Interviewer: The target is bacterial thiamine-phosphate synthase: MTDLSLHLVTDHRVPFSRLRDIVDAAVGAGVTVVQLRDKLASGGELFARTLDLADVVAGRCTFVVDDRLDIVLAARDRGARVDGIHLGQSDLPVDAARALLGPDALVGWTANTPAHLAAAAAFPEGTVDYLGVGVIRATATKPDHPQPLGVDGFAELAASTALPCVAIGGIGVDDVAALRRAGAAGVAVVSAVCAADDPGAVVRELRAAAA

The starting nanobody, numbered sequentially along its chain, is: QVQLVESGGGLVQPGGSLRLSCAASGFSLSSEDVVFVGWFRQAPGQGLEAVAAITPDIGFIYYADSVKGRFTISRDNSKNTLYLQMNSLRAEDTAVYYCAALVFDYGAGPRTVAYWGQGTLVTVSS

The predicted pose of the binder on its target:
Amino acid sequence: MTDLSLHLVTDHRVPFSRLRDIVDAAVGAGVTVVQLRDKLASGGELFARTLDLADVVAGRCTFVVDDRLDIVLAARDRGARVDGIHLGQSDLPVDAARALLGPDALVGWTANTPAHLAAAAAFPEGTVDYLGVGVIRATATKPDHPQPLGVDGFAELAASTALPCVAIGGIGVDDVAALRRAGAAGVAVVSAVCAADDPGAVVRELRAAAA
Amino acid sequence: QVQLVESGGGLVQPGGSLRLSCAASGFSLSSEDVVFVGWFRQAPGQGLEAVAAITPDIGFIYYADSVKGRFTISRDNSKNTLYLQMNSLRAEDTAVYYCAALVFDYGAGPRTVAYWGQGTLVTVSS
């Protein structure tokens, strides 16, 4: 049901006022999921940014927050449209997040190894909606990443699960067609859009490459 | 080392009350690093259900719709203990109740880590 084809994951190194403009342009150009990711912001800062970006997105696409379930719960209680959360392997277990958010929320989970995919398969159906699978290529936005998978490594993992897999980490326009052929339900980009002079133009290029 | 130990479960008739306790050790429930602390439950053959949580960093208290008005979450920081007061109990409240905490851990990078208790059984039956 959720269109997972093109995710924009935010880059905490971009000043928020510029990030807001990037997100607005990217959503207008056809991003299907925005993920607010800022592991260094204080809780109060991240909460305010979550409310602000929810207004910027304005329901034009899916909006999720990385890691901080408390912020998702508080934002939704305020009536902000926050559709779900993306969680890593050390974060709150996905079944606990599902329990707190209810059946209609989007729950994404990072799964980079065969063991991670096996764990995802052990959950009841509907616990996890999609897997983030990466990193595809070395990237400055996640400098402590595991060894890169490449397109072939992604294909191997995606073939081993029925869950939609979104490729992430070091992805540019030139990677999209290969990743889609490798079985990606979507791709997630950070610096390709966040560092671009014209984010909207890059998003349109990414969408054309995915077609 | 972090520990959460639940107590106060048992058998109670419909309409009755129980108070669950969760003693925390290895961290302070009042710490600025606590993202949330709360109660989950799991009935036989059912998935995990969130019951109630305190989110100290944001200052928000969560209750599941199924328990609003009947359950009250609280904490006593001097005893480092989380409580769940359960009133007007119903058969569908029968479950193992778990205490859980999500704590920010800067030693493993700026990430959160979840800790769970072993659970305490609540049975609501005539």

Designer: Every structure and binding effect we discuss is a computational prediction, not a measurement.

Interviewer: Take the binder variant with Y62V and P110M. Does binding drop?

Designer: Yes, predicted binding drops sharply, so the starting design remains our reference. There, Y62 in CDR2 rests against target L100, and P110 in CDR3 against target L40. The variant has no reliable bound structure, and either replacement could be responsible.

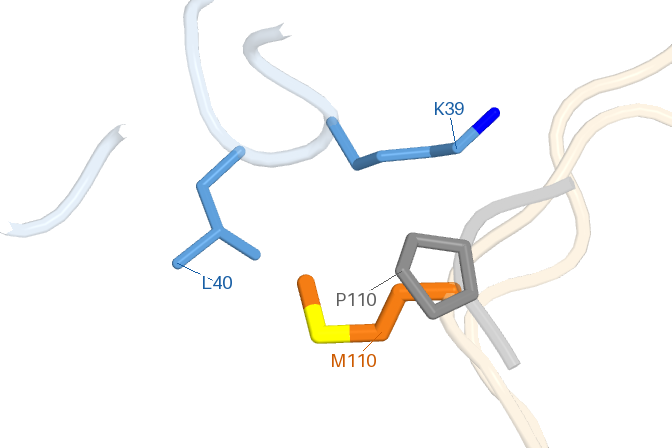
P110M near target K39 and L40, with the old side chain gray, the new one orange and target residues blue. Each close-up shows one of several predicted models, with close polar atoms joined by dashes; a bond that most other predictions lack is treated as absent in the text.

Interviewer: Which binds more tightly, the reference or a variant with Y62N and P110G?

Designer: The reference, by a wide predicted margin. The variant cannot be placed with confidence. Asparagine removes the aromatic ring beside target L100, and glycine may loosen CDR3, but their effects cannot be separated.

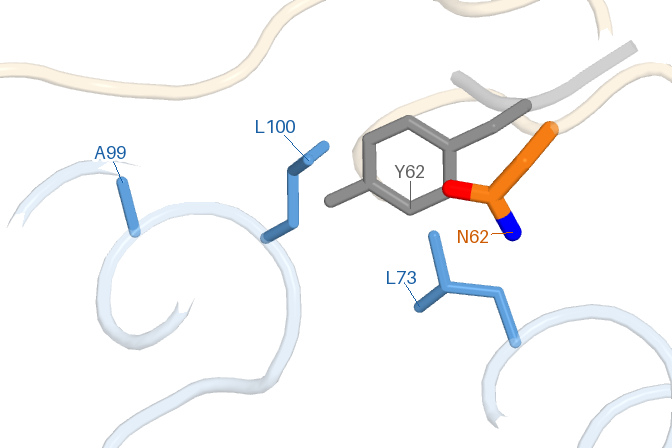
Y62N near target L73, A99 and L100.

Interviewer: Could T55F with T112V boost affinity?

Designer: Yes, a large gain is predicted, and this becomes the reference. In CDR2, T55 touches only target D70, whereas F55 lies against L69, D70 and L73 on a target helix. In CDR3, T112 grazes target S90 and D91, while V112 sits against P93 in that loop. Both plausibly bury more nonpolar surface. The binder also shifts: its K68 forms a salt bridge with target D77, while its V35 and F40 lose contacts.

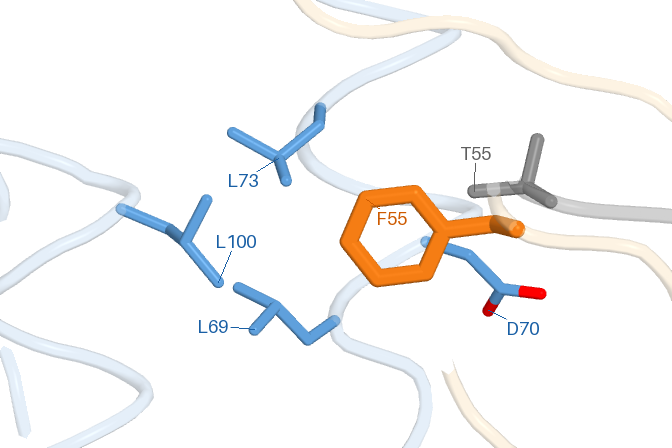
T55F near target L69, D70, L73 and L100.

Interviewer: What do F55K and I58H do to binding?

Designer: It becomes much weaker in the prediction, with no dependable placement. In the reference, F55 covers the target helix while its CDR2 neighbor I58 meets target G43, D70 and I71. Charged or polar side chains may suit this patch poorly, despite the target's acidic D70.

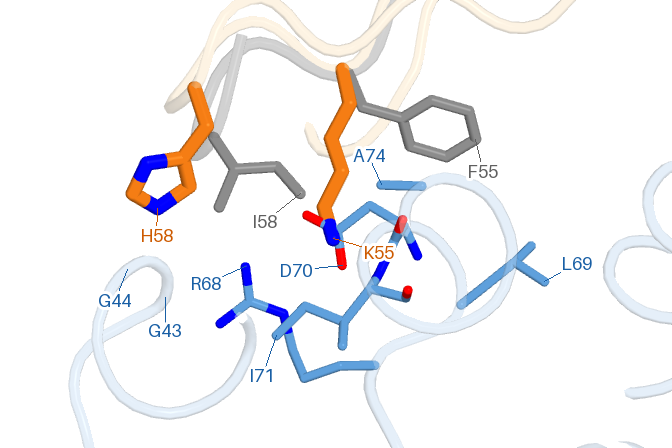
F55K and I58H laid onto the reference pose, near target G43, L69, D70 and I71.

Interviewer: Does binding drop with F36L and A108V?

Designer: No, predicted binding climbs, and both replacements carry forward. In CDR1, F36 contacts target L100, while the smaller L36 only brushes target L92 and L100. Position 108 in CDR3 has no lasting contact either way. Binder V112 gains contact with target D91, but the contacts do not clearly explain the improvement.

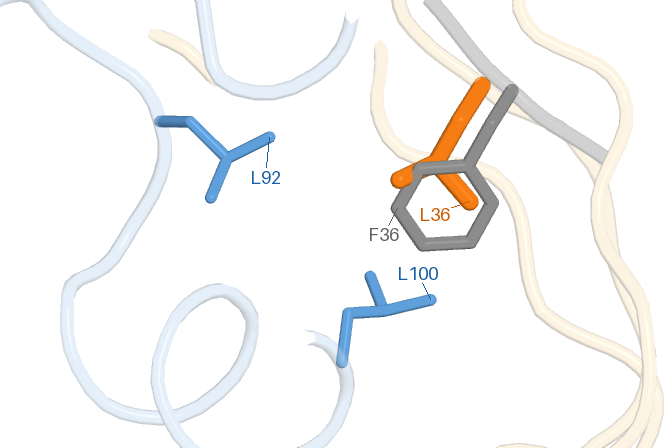
F36L near target L92 and L100.

Interviewer: Compare the R111A and V112S variant with the reference. Which binds more tightly?

Designer: The reference is predicted to. Binder position 111 only skims target S90 with either side chain. V112, however, lies along target D91, L92 and P93, whereas S112 hardly reaches S90 and P93. The small, polar serine probably covers this loop less well, though R111A may contribute.

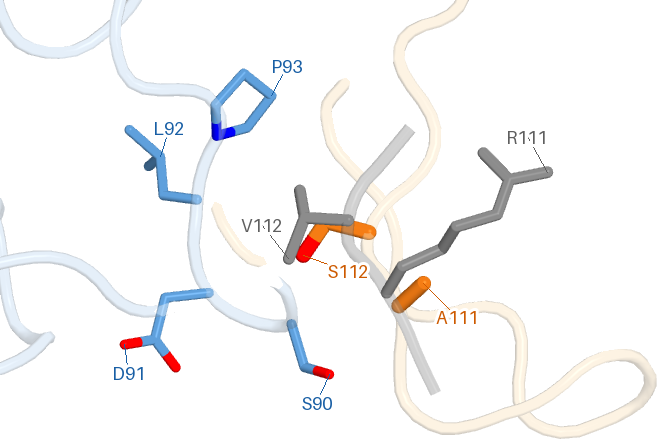
V112S and R111A near target S90, D91, L92 and P93.

Interviewer: Could F60I with V112I strengthen binding?

Designer: No, it is expected to reduce binding greatly. F60 in CDR2 spans target L73, A74 and D77, but I60 keeps only A74. Binder I112 holds target D91 and L92 but loses P93. Both replacements remain hydrophobic, which suggests that shape matters too.

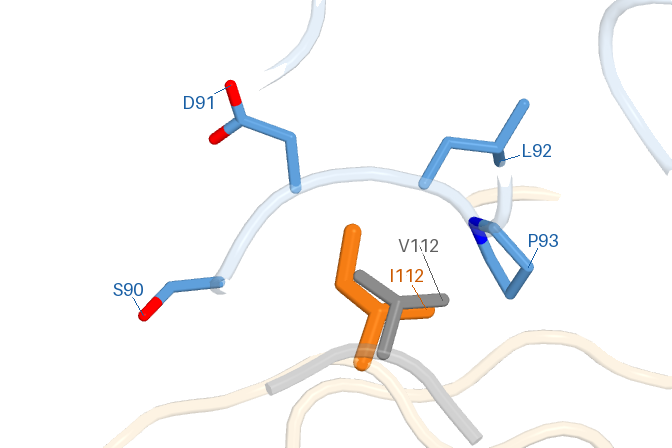
V112I near target S90, D91, L92 and P93.

Interviewer: What consequence do L36F and L102F have?

Designer: Modelled binding becomes stronger, making this the reference. In CDR3, L102 meets only target L92, while F102 extends to P93 and A96. The restored F36 settles against target L92, which L36 merely brushes, and framework A50 gains target A99. The larger ring at 102 may better cover the target's junction of loop and helix, although the gain belongs to the pair.

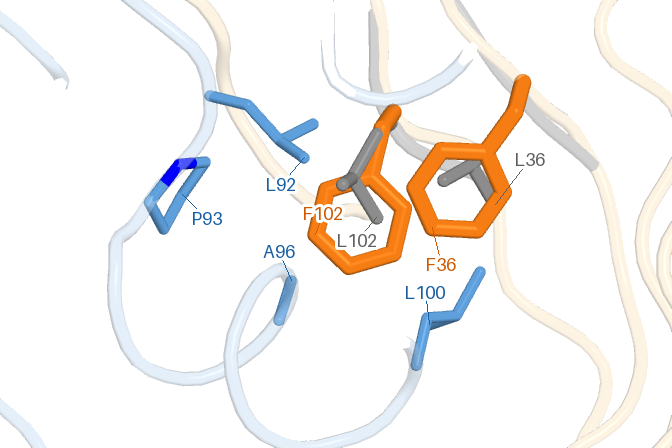
L102F and L36F near target L92, P93, A96 and L100.

Interviewer: Consider F102L with P110A. Does binding fall?

Designer: Yes, the predicted fall is steep. L102 keeps target L92 and P93 but loses A96, and binder F36 moves from target L92 to L100. Binder position 110 scarcely meets target S90 before or after, so any cost there may come from losing proline's rigidity.

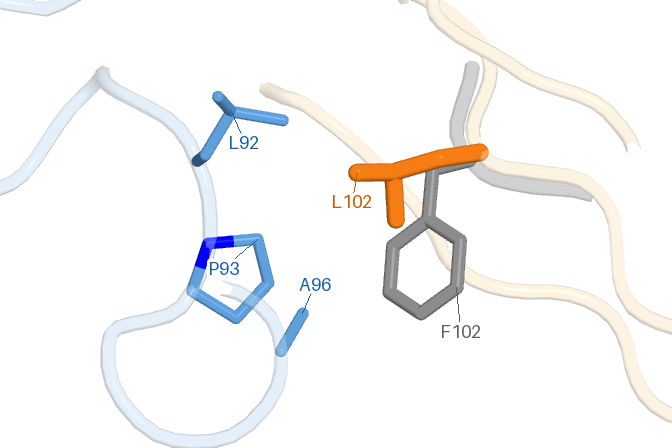
F102L near target L92, P93 and A96.

Interviewer: Which holds the target more tightly, the reference or the F60E and F102I variant?

Designer: The predictions strongly favor the reference and give the variant no convincing bound arrangement. Two rings are removed, one from target L73, A74 and D77, the other from target L92, P93 and A96. Glutamate might also be repelled by target D77.

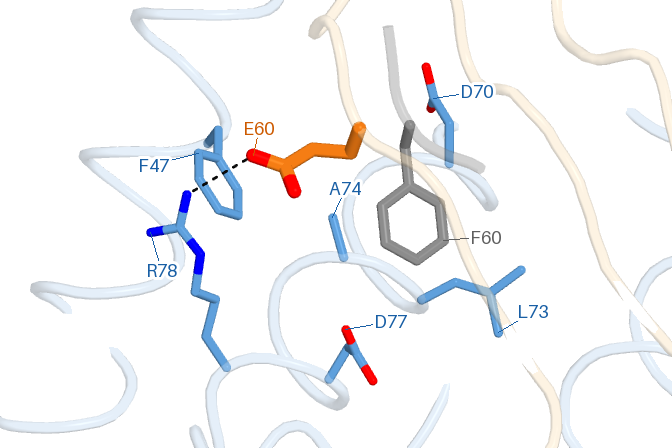
F60E near target L73, A74 and D77.

Interviewer: Could F102I with V112I raise affinity?

Designer: No, computed affinity falls. I102 keeps none of the ring's steady contacts. I112 still lies along target D91, L92 and P93, but lacks the backbone hydrogen bond that V112 makes with target S90 in the current reference. Either loss could matter.

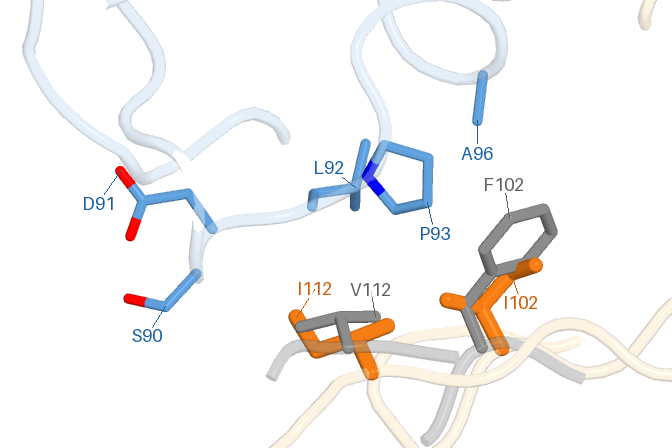
V112I and F102I near target S90, D91, L92, P93 and A96.

Interviewer: What happens when F102I comes with P110A?

Designer: Predicted binding becomes weaker. I102 only grazes target L92 and P93, and A110 loses proline's faint touch on target S90. Binder F36 and V112 also let go of target L92 and P93, respectively, suggesting a looser fit around that loop.

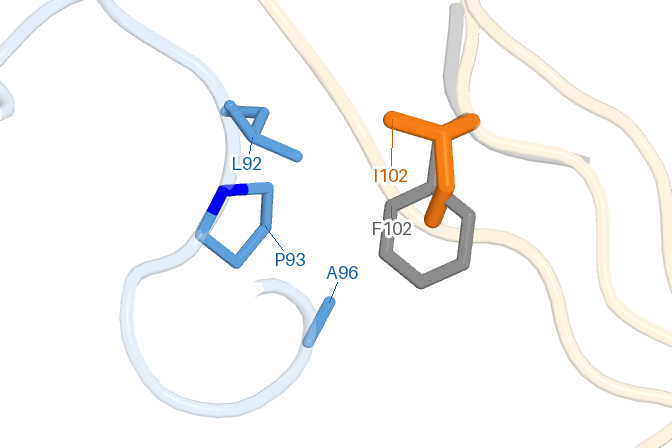
F102I near target L92, P93 and A96.

Interviewer: Judge the I58H and F104H variant. Does binding drop?

Designer: Yes, heavily, according to the prediction. H58 forms hydrogen bonds with target R68 and D70, but gives up isoleucine's fit against target G43, D70 and I71. Binder F60 also loses target D77. In CDR3, F104H removes only a glancing contact with target S90. The new hydrogen bonds may not repay the lost packing and the cost of stripping water from polar groups.

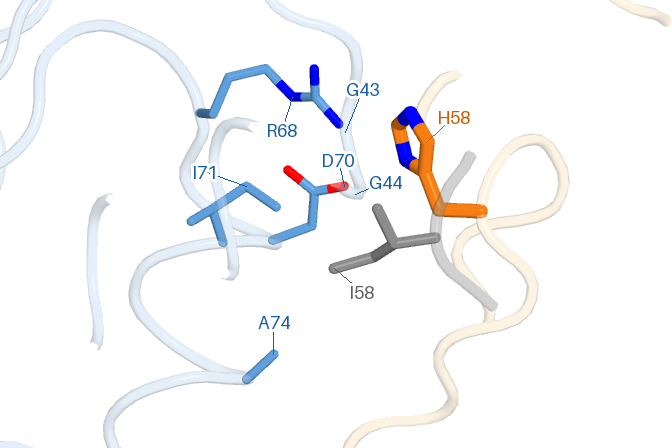
I58H near target G43, R68, D70 and I71.

Interviewer: Between the reference and a variant with I58V and F102I, which binds more tightly?

Designer: The reference, by a large computed margin. V58, one carbon smaller, keeps target G43 and D70 but misses I71, while I102 loses target A96. The drop exceeds those with F102I beside V112I or P110A, hinting that isoleucine's reach at 58 matters.

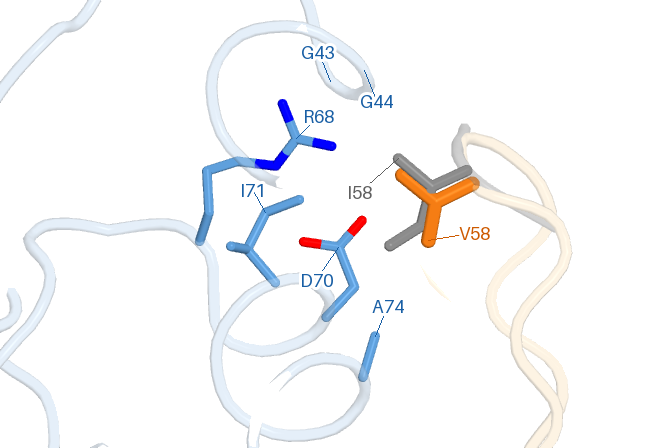
I58V near target G43, D70 and I71.

Interviewer: Could D57S with F104R boost binding?

Designer: No, predicted binding stays about level, so the reference stands. D57 in CDR2 forms a salt bridge with target R68 but sits near the like-charged target D70. S57 hydrogen-bonds to R68 instead, so lost attraction and relieved repulsion may cancel. R104 makes no steady contact, where F104 makes only a faint one.

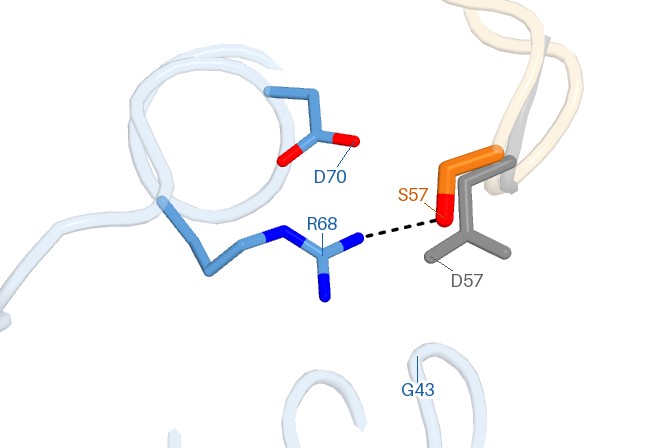
D57S near target G43, R68 and D70.

Interviewer: Which design ranks best overall?

Designer: The one carrying T55F, L102F, A108V and T112V. It is predicted to bind far better than the start, with a confidently modelled interface: QVQLVESGGGLVQPGGSLRLSCAASGFSLSSEDVVFVGWFRQAPGQGLEAVAAIFPDIGFIYYADSVKGRFTISRDNSKNTLYLQMNSLRAEDTAVYYCAAFVFDYGVGPRVVAYWGQGTLVTVSS

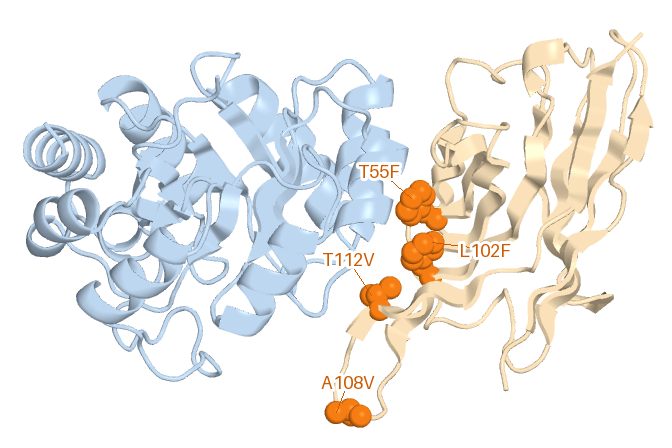
The final complex, with the target pale blue, the binder pale orange and side chains that differ from the start as orange spheres.

Interviewer: What does this target want from a binder?

Designer: The predictions favor well-fitted hydrophobic side chains on two neighboring patches, although paired replacements leave individual contributions uncertain. Along the target helix from L69 to D77, they favor aromatic F55 and F60 and aliphatic I58 in CDR2, with Y62 spanning target L73 and L100. Around target S90 to A96, they favor a ring at binder position 102 and a compact valine at 112, whose backbone bonds to target S90. Framework F40 and A50 add nonpolar contact with target L100.

Binder positions 57 and 104 appear more tolerant, at least of serine and arginine together. The predictions argue against polar or charged replacements at the hydrophobic positions, smaller side chains at 58, 60, 62 or 102, isoleucine at 112 and, more tentatively, giving up P110.